Student: The target is a cupin from Lightbulbvirus: MKVLKKERVELGKGHILQYILFEWKKLGGIWFYHWKTIDQNRFHTHAFSSIAITLSGSYTQEVMENGVVRTEVVKKLFRPRYLPKRYCHRILKAEPNTWTMVIFGKWIPNWWEYFPDTKTWVKYSWGRKVVNKVKGEVNNWI

The starting design is a 65-residue minibinder: MTFTLSKESLAKIVEKALAYALAVIEGKGSPDDPAVQKAASDLREALLDPENRKVFPEIEEEENQ

Predicted complex (target, then binder):
């Protein structure tokens, strides 16, 4: 269990600052993200379902759903967005000093990340422990 | 690494965030649901407390409509 922790999360050539209000993997938690610089080009999913809200700023993302990619600018503040565990996206850019909050449920440890240079979906367990790899195009996810 | 909130601020933010999450779930994710909007306003108020400004300086008051 983590309480009032601040962590740097590396994302491609950029990073975010993660403010963990509390995190208990069996129950859920609350994170704040302070988006610094984003240069992420990898679609990924999450270990949990969550509700995300933008507290300040805005960001541009791509969301993949049923093999189709759409681009979206998330700029409405304090507007809820339910993100199921299988929600698959990548963050293309964010305005400086964008803040988001994530309220998430219990951790189901597996999540996926797509590597376009090798055309491979990588399955992780508990952080970045690789437990499977599946070759294919990004839209073969499901 | 750590960051600092008073026990009162922590408890209040957690309470309002959980109430917000519950309201969103009960309203099936609708941002226009009055209960969701009330919970969002309460959460914003908790985050805008002057004590919390040194942690979240970029969070602004709700835009006038």
């Amino acid at each position: 269990m983590k309480v009032l922790k601040k962590e740097r999360v590396e994302l491609g050539k950029g990073h975010i600052l993660q403010y963990i209000l509390f995190e208990w993997k069996k129950l859920g938690g609350i994170w704040f993200y302070h988006w610094k610089t984003i240069d992420q080009n990898r679609f990924h999913t999450h270990a949990f379902s969550s509700i995300a809200i933008t507290l300040s700023g805005s960001y541009t993302q791509e969301v993949m759903e049923n093999g189709v990619v759409r681009t979206e600018v998330v700029k409405k503040l304090f507007r809820p967005r339910y993100l199921p565990k299988r929600y698959c996206h990548r963050i293309l850019k964010a305005e400086p000093n964008t803040w988001t909050m994530v309220i998430f449920g219990k951790w189901i440890p597996n999540w996926w990340e797509y590597f376009p240079d090798t055309k491979t979906w990588v399955k992780y367990s508990w952080g970045r422990k690789v437990v499977n790899k599946v070759k294919g195009e990004v839209n073969n996810w499901i | 690494m750590t960051f600092t909130l008073s026990k009162e601020s922590l408890a209040k933010i957690v309470e309002k965030a959980l109430a917000y999450a519950l309201a969103v779930i009960e309203g099936k994710g609708s941002p226009d649901d009055p209960a969701v909007q009330k919970a969002a306003s309460d959460l914003r108020e908790a985050l805008l407390d002057p004590e919390n400004r040194k942690v979240f300086p970029e969070i602004e008051e709700e835009e006038n409509q």

Where do they meet?

Tutor: Mostly on the target's strands, where Leu21, Phe32, Ile53, Leu55, Trp99, Met101 and Ile103 form a hydrophobic face. Target Leu4 to Lys6 offer backbone hydrogen bonds, and a target loop presents Leu77 to Pro80. All structures and binding effects here are computed, with nothing measured.

Student: Binder Ala21 touches target Ile103. Is A21L predicted to compromise binding relative to the reference, our best design so far?

Tutor: Yes, it compromises it, leaving no reliable placement. Leucine may need more room than this helix position offers.

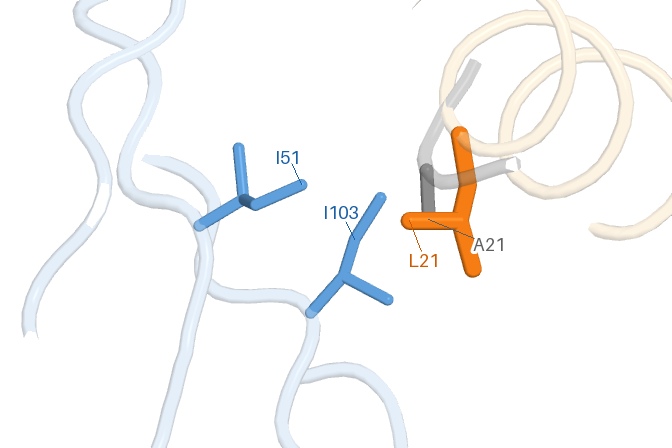
A21L beside target Ile51 and Ile103, with the old side chain gray, the new one orange and target residues blue. In every panel, a dashed line is a polar contact in that particular model; some don't hold up in repeat predictions, and the text doesn't count them.

Student: Binder Phe56 contacts target Phe32 and Trp99; binder Glu58 touches target Asn97 and hydrogen-bonds to Trp99. F56L/E58V would impair predicted recognition. True?

Tutor: True, severely. The pose is uncertain, but losing an aromatic ring and a hydrogen-bond acceptor could both matter.

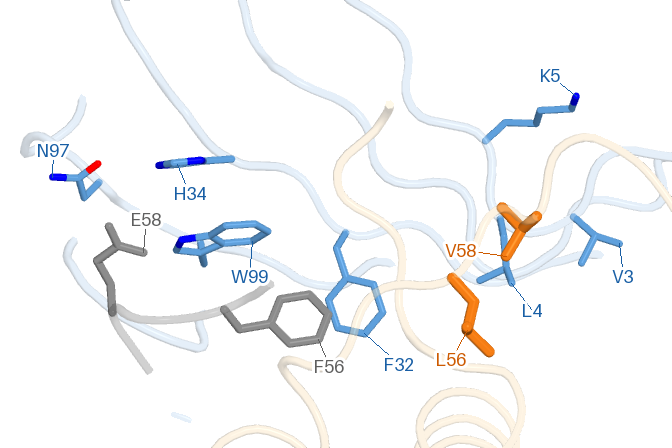
F56L/E58V overlaid on the earlier pose, near target Phe32, Asn97 and Trp99.

Student: Binder Phe3 lies against target Leu4 to Lys6, Tyr19 and Ile20; Val24 meets target Ile51 and Pro80, and Arg44 target Phe78. Would F3I/V24T/R44N make modelled binding worse or better?

Tutor: Worse, with no dependable pose. Each swap shrinks a contacting side chain or makes it more polar, so the blame can't be assigned.

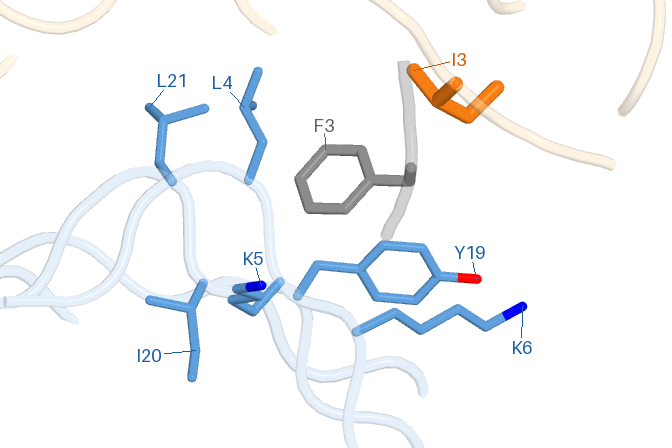
F3I overlaid on the earlier pose, near target Leu4, Lys5 and Tyr19.

Student: Binder Ala40 only grazes target Phe78. With A40W, would you expect a stronger or weaker binder?

Tutor: Much weaker, and its placement is unclear. The gap beside alanine is probably too small for tryptophan.

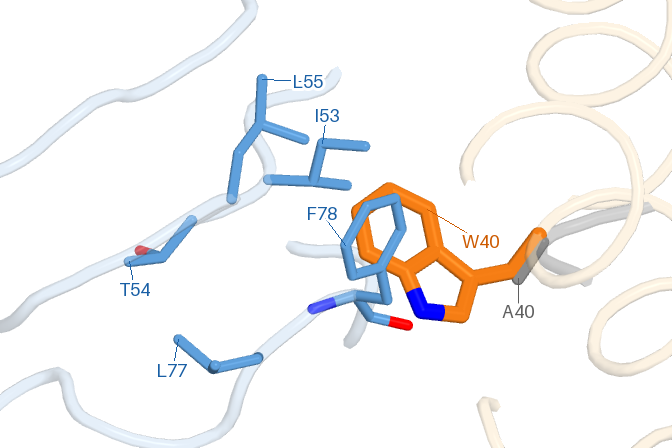
A40W overlaid on the earlier pose, near target Ile53, Leu55 and Phe78.

Student: Back to binder Phe56, against target Phe32 and Trp99. Does F56Q alone weaken the predicted interaction?

Tutor: Yes, it weakens it. The new contacts are uncertain, but a polar amide seems a poor substitute in an aromatic cluster.

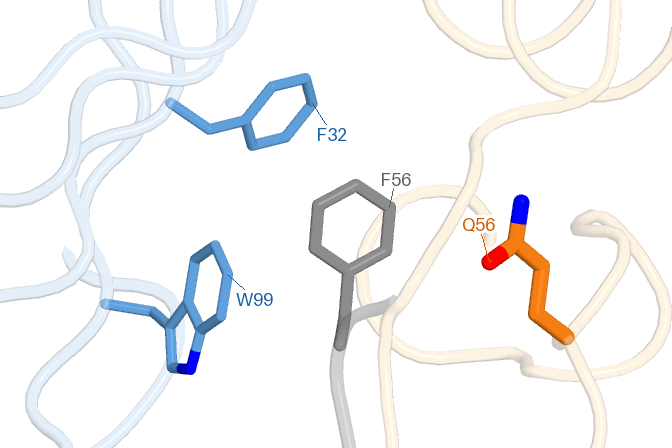
F56Q overlaid on the earlier pose, beside target Phe32 and Trp99.

Student: Binder Leu47 touches target Phe32, Leu55 and Phe78; Glu58 meets target Asn97 and Trp99, and Ile59 target Leu55. Does L47E/E58Q/I59V compromise computed binding?

Tutor: Yes, badly, and no clear pose emerges. Burying a charge at position 47 is a plausible cause, though this candidate doesn't isolate it.

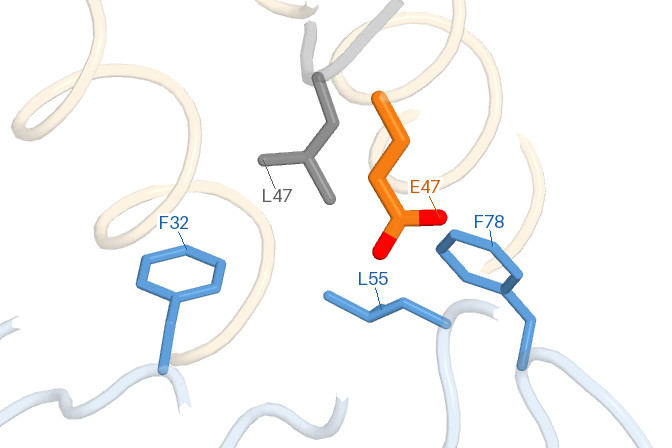
L47E overlaid on the earlier pose, among target Phe32, Leu55 and Phe78.

Student: Binder Ser30 and Glu60 have no lasting contacts, while Phe3 lies by target Leu4 to Lys6, Tyr19 and Ile20. F3I/S30D/E60P would impair recognition. True?

Tutor: Not true; predicted recognition stays about steady, so the reference stands. Binder Ile3 keeps the backbone hydrogen bond to target Leu4 but loses Lys6 and Ile20, while binder Pro60 reaches target Ser56 and Leu77. Gains and losses may cancel.

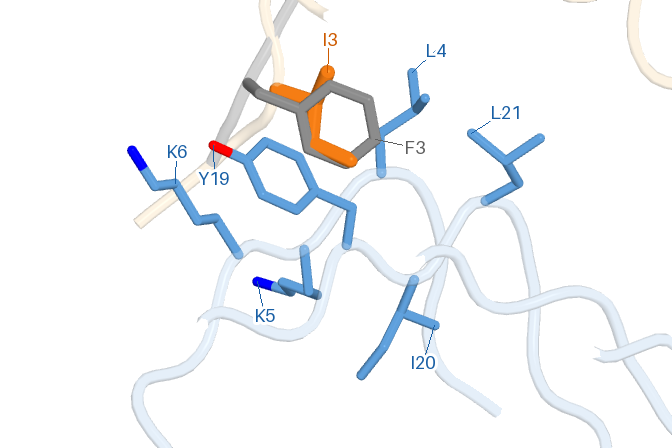
F3I beside target Leu4, Lys6, Tyr19 and Ile20.

Student: Binder Leu5 touches target Leu4, Ala17 target Met101 and Ile103, and Arg44 target Phe78. Hypothetically, would L5F/A17I/R44L make binding worse or better?

Tutor: Far worse in the prediction, with no trustworthy pose. Isoleucine might crowd the snug position 17, but either other swap could contribute.

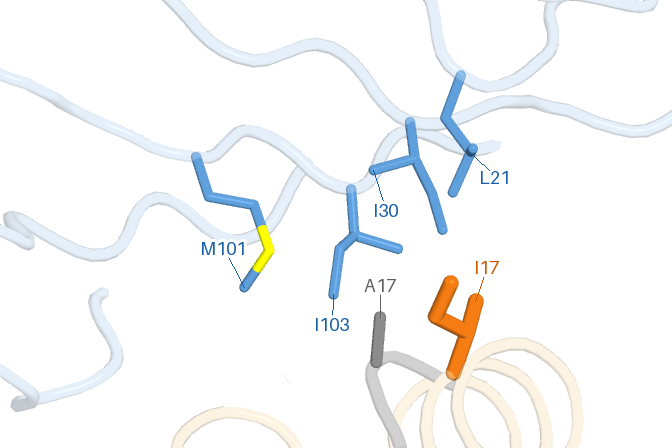
A17I among target Leu21, Ile30, Met101 and Ile103.

Student: Binder Val14 rests on target Leu21 and Phe22, and Phe3 on the patch around target Leu4 and Tyr19. Would you expect F3I/V14I to bind more strongly or weakly?

Tutor: More weakly. Both positions stay hydrophobic, and without a reliable pose, contacts can't explain it.

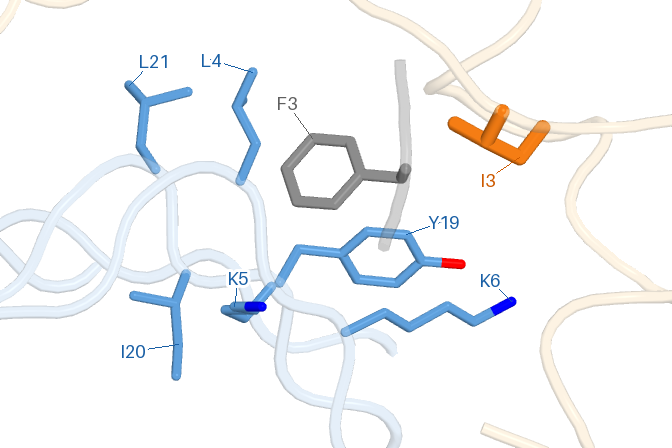
F3I overlaid on the earlier pose, near target Leu4, Tyr19 and Leu21.

Student: Binder Glu60 has no regular partner on the target. Does E60P alone weaken the interaction?

Tutor: No, the predicted interaction tightens, and this becomes the reference. Binder Pro60 settles against target Ser56 and Leu77. Its ring adds nonpolar contact and may also steady the loop by restricting the backbone.

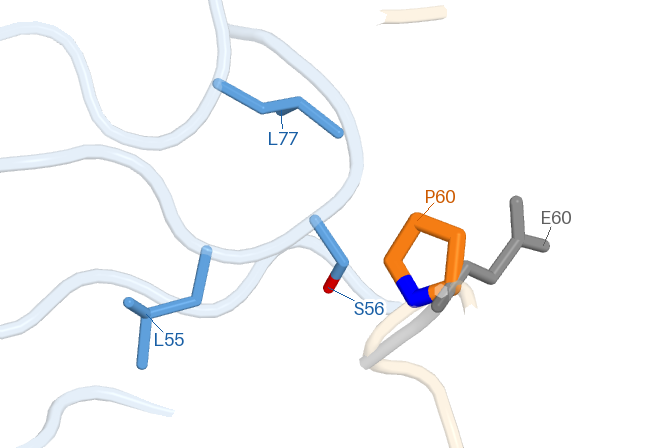
E60P beside target Leu55, Ser56 and Leu77.

Student: Binder Phe3 now touches target Leu4 to Lys6 and Tyr19 to Leu21; Val14 meets target Leu21 and Phe22, and Tyr20 target Ile53 and Pro80. Does adding F3I/V14I/Y20L compromise binding?

Tutor: No, it's a predicted improvement, and all three carry forward. Binder Ile3 touches target Leu4, Lys5 and Tyr19, with a backbone hydrogen bond to Leu4. Binder Ile14 meets target Phe22 and Ile30, and Leu20 keeps target Ile53. Since F3I/V14I fares poorly in the starting design, its effect seems to depend on Leu20, Pro60 or both. Perhaps the smaller Leu20 lets the helix seat differently.

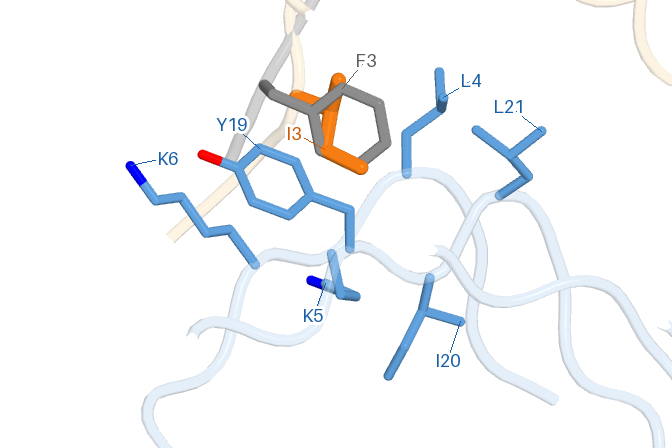
F3I with target Leu4 to Lys6 and Tyr19 to Leu21.

Student: Binder Arg44 leans on target Phe78. R44N alone would impair predicted recognition. True?

Tutor: True, greatly, and the pose becomes uncertain. Arginine's long chain and flat, charged tip can lie against an aromatic ring; asparagine probably falls short.

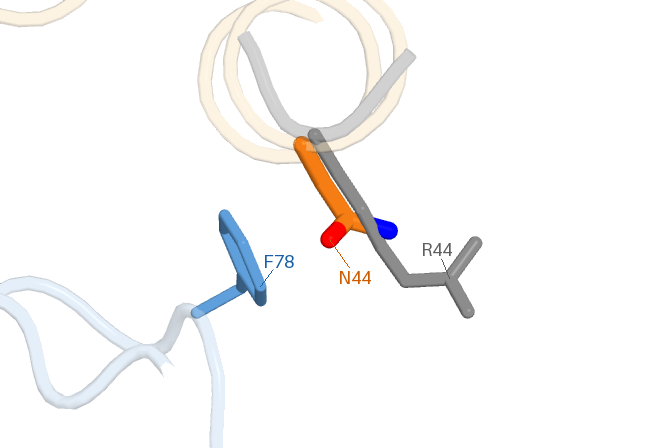
R44N overlaid on the earlier pose, beside target Phe78.

Student: Binder Ile13, Leu20 and Leu43 touch target Leu21, Ile53 and Met101, respectively. Would I13L/L20E/L43Y make modelled binding worse or better?

Tutor: Far worse, with no settled placement. A charge against the hydrophobic face or crowding by tyrosine could explain it, but the swaps aren't separated.

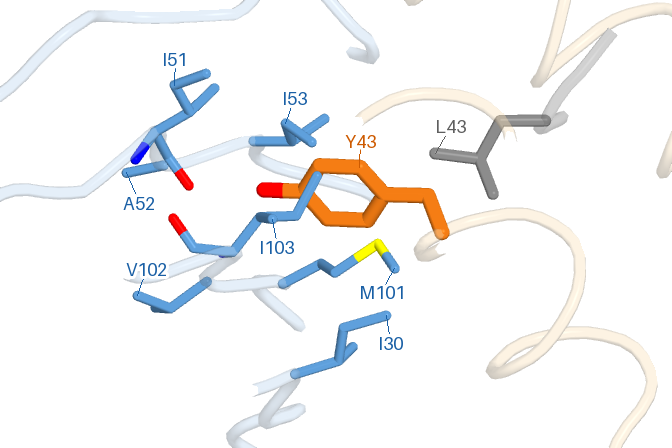
L43Y overlaid on the earlier pose, near target Ile53, Met101 and Ile103.

Student: Binder Val24 contacts target Ile51 and Pro80. With V24M, would you expect a stronger or weaker binder?

Tutor: Neither; it's comparable, so valine stays. Methionine keeps those contacts and adds target Arg81 and Tyr82. However, binder Ala21, Ala40 and Pro60 lose target Ile103, Phe78 and Ser56, respectively, which may offset the gain.

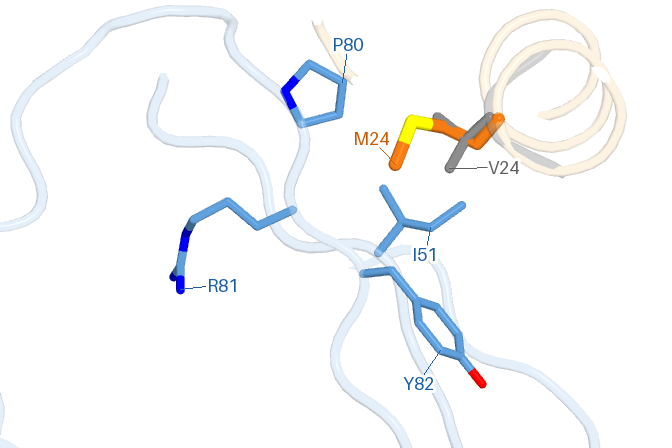
V24M among target Ile51, Pro80, Arg81 and Tyr82.

Student: Binder Thr4 has no persistent contact, and Leu10 touches target Leu4 and Leu21. Does T4N/L10A weaken the interaction?

Tutor: No, the computed interaction tightens, and both swaps join the reference. Binder Asn4 still lacks a partner and Ala10 just brushes target Leu4, but binder Ile3, Ile14 and Pro31 gain target Ile20, Leu21 and Pro80, respectively. Less bulk may let other residues settle closer, though neither swap can take sole credit.

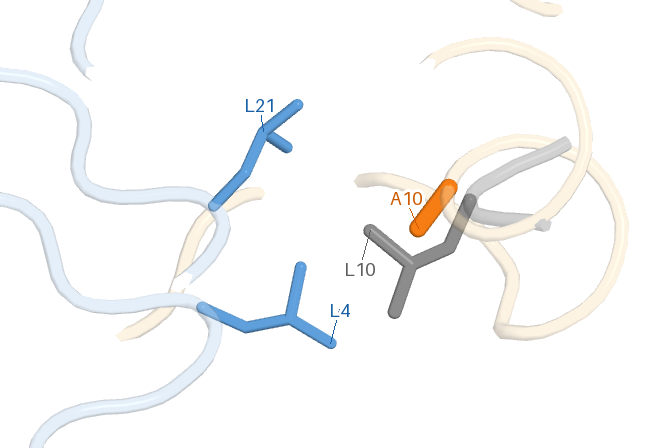
L10A beside target Leu4 and Leu21.

Student: Binder Arg44 rests on target Phe78, and Glu63 skims target Leu77 and Phe78. Does R44Y/E63N compromise predicted binding?

Tutor: Yes, it compromises it. Both new residues keep the same partners, so the contacts don't explain the decline.

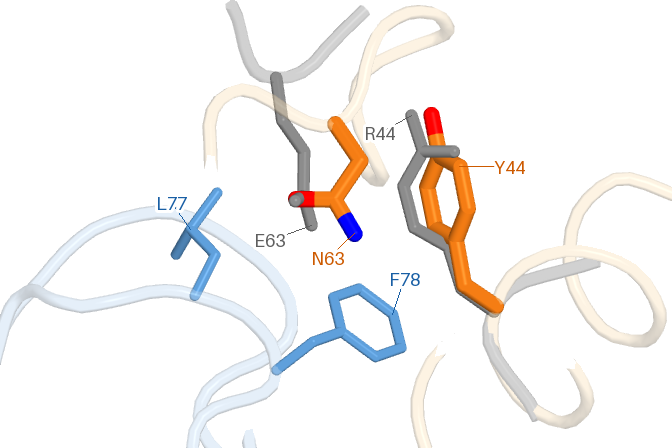
R44Y/E63N beside target Leu77 and Phe78.

Student: Which candidate comes out best overall?

Tutor: The one carrying F3I/T4N/L10A/V14I/Y20L/E60P: MTINLSKESAAKIIEKALALALAVIEGKGSPDDPAVQKAASDLREALLDPENRKVFPEIPEEENQ

It is predicted to bind far better than the start, with a confidently modelled interface that includes a salt bridge from binder Asp32 to target Arg79.

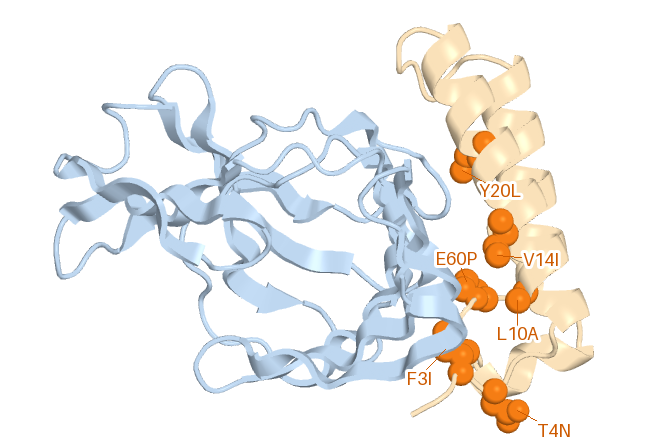
The final complex, with the target pale blue, the binder pale orange and side chains that differ from the start as orange spheres.

Student: So what does this target want from a binder?

Tutor: The predictions favor closely fitted, moderately sized hydrophobic side chains across its strands: binder Ile13 and Ile14 on target Leu21, Leu20 on target Ile53, Leu43 on target Met101, and Leu47 among target Phe32, Leu55 and Phe78. Binder Met1 and Ile3 add backbone hydrogen bonds to target Lys6 and Leu4.

Single swaps give the clearest guidance for the binder: small residues at 21 and 40, a long arginine at 44, an aromatic ring at 56 and proline at 60, with valine or methionine tolerated at 24. Grouped swaps suggest, less firmly, alanine at 10 and 17 and a hydrogen-bonding glutamate at 58.

The predictions disfavor charges on the hydrophobic face, bulk where alanine fits, and shorter polar side chains against the target's aromatic rings.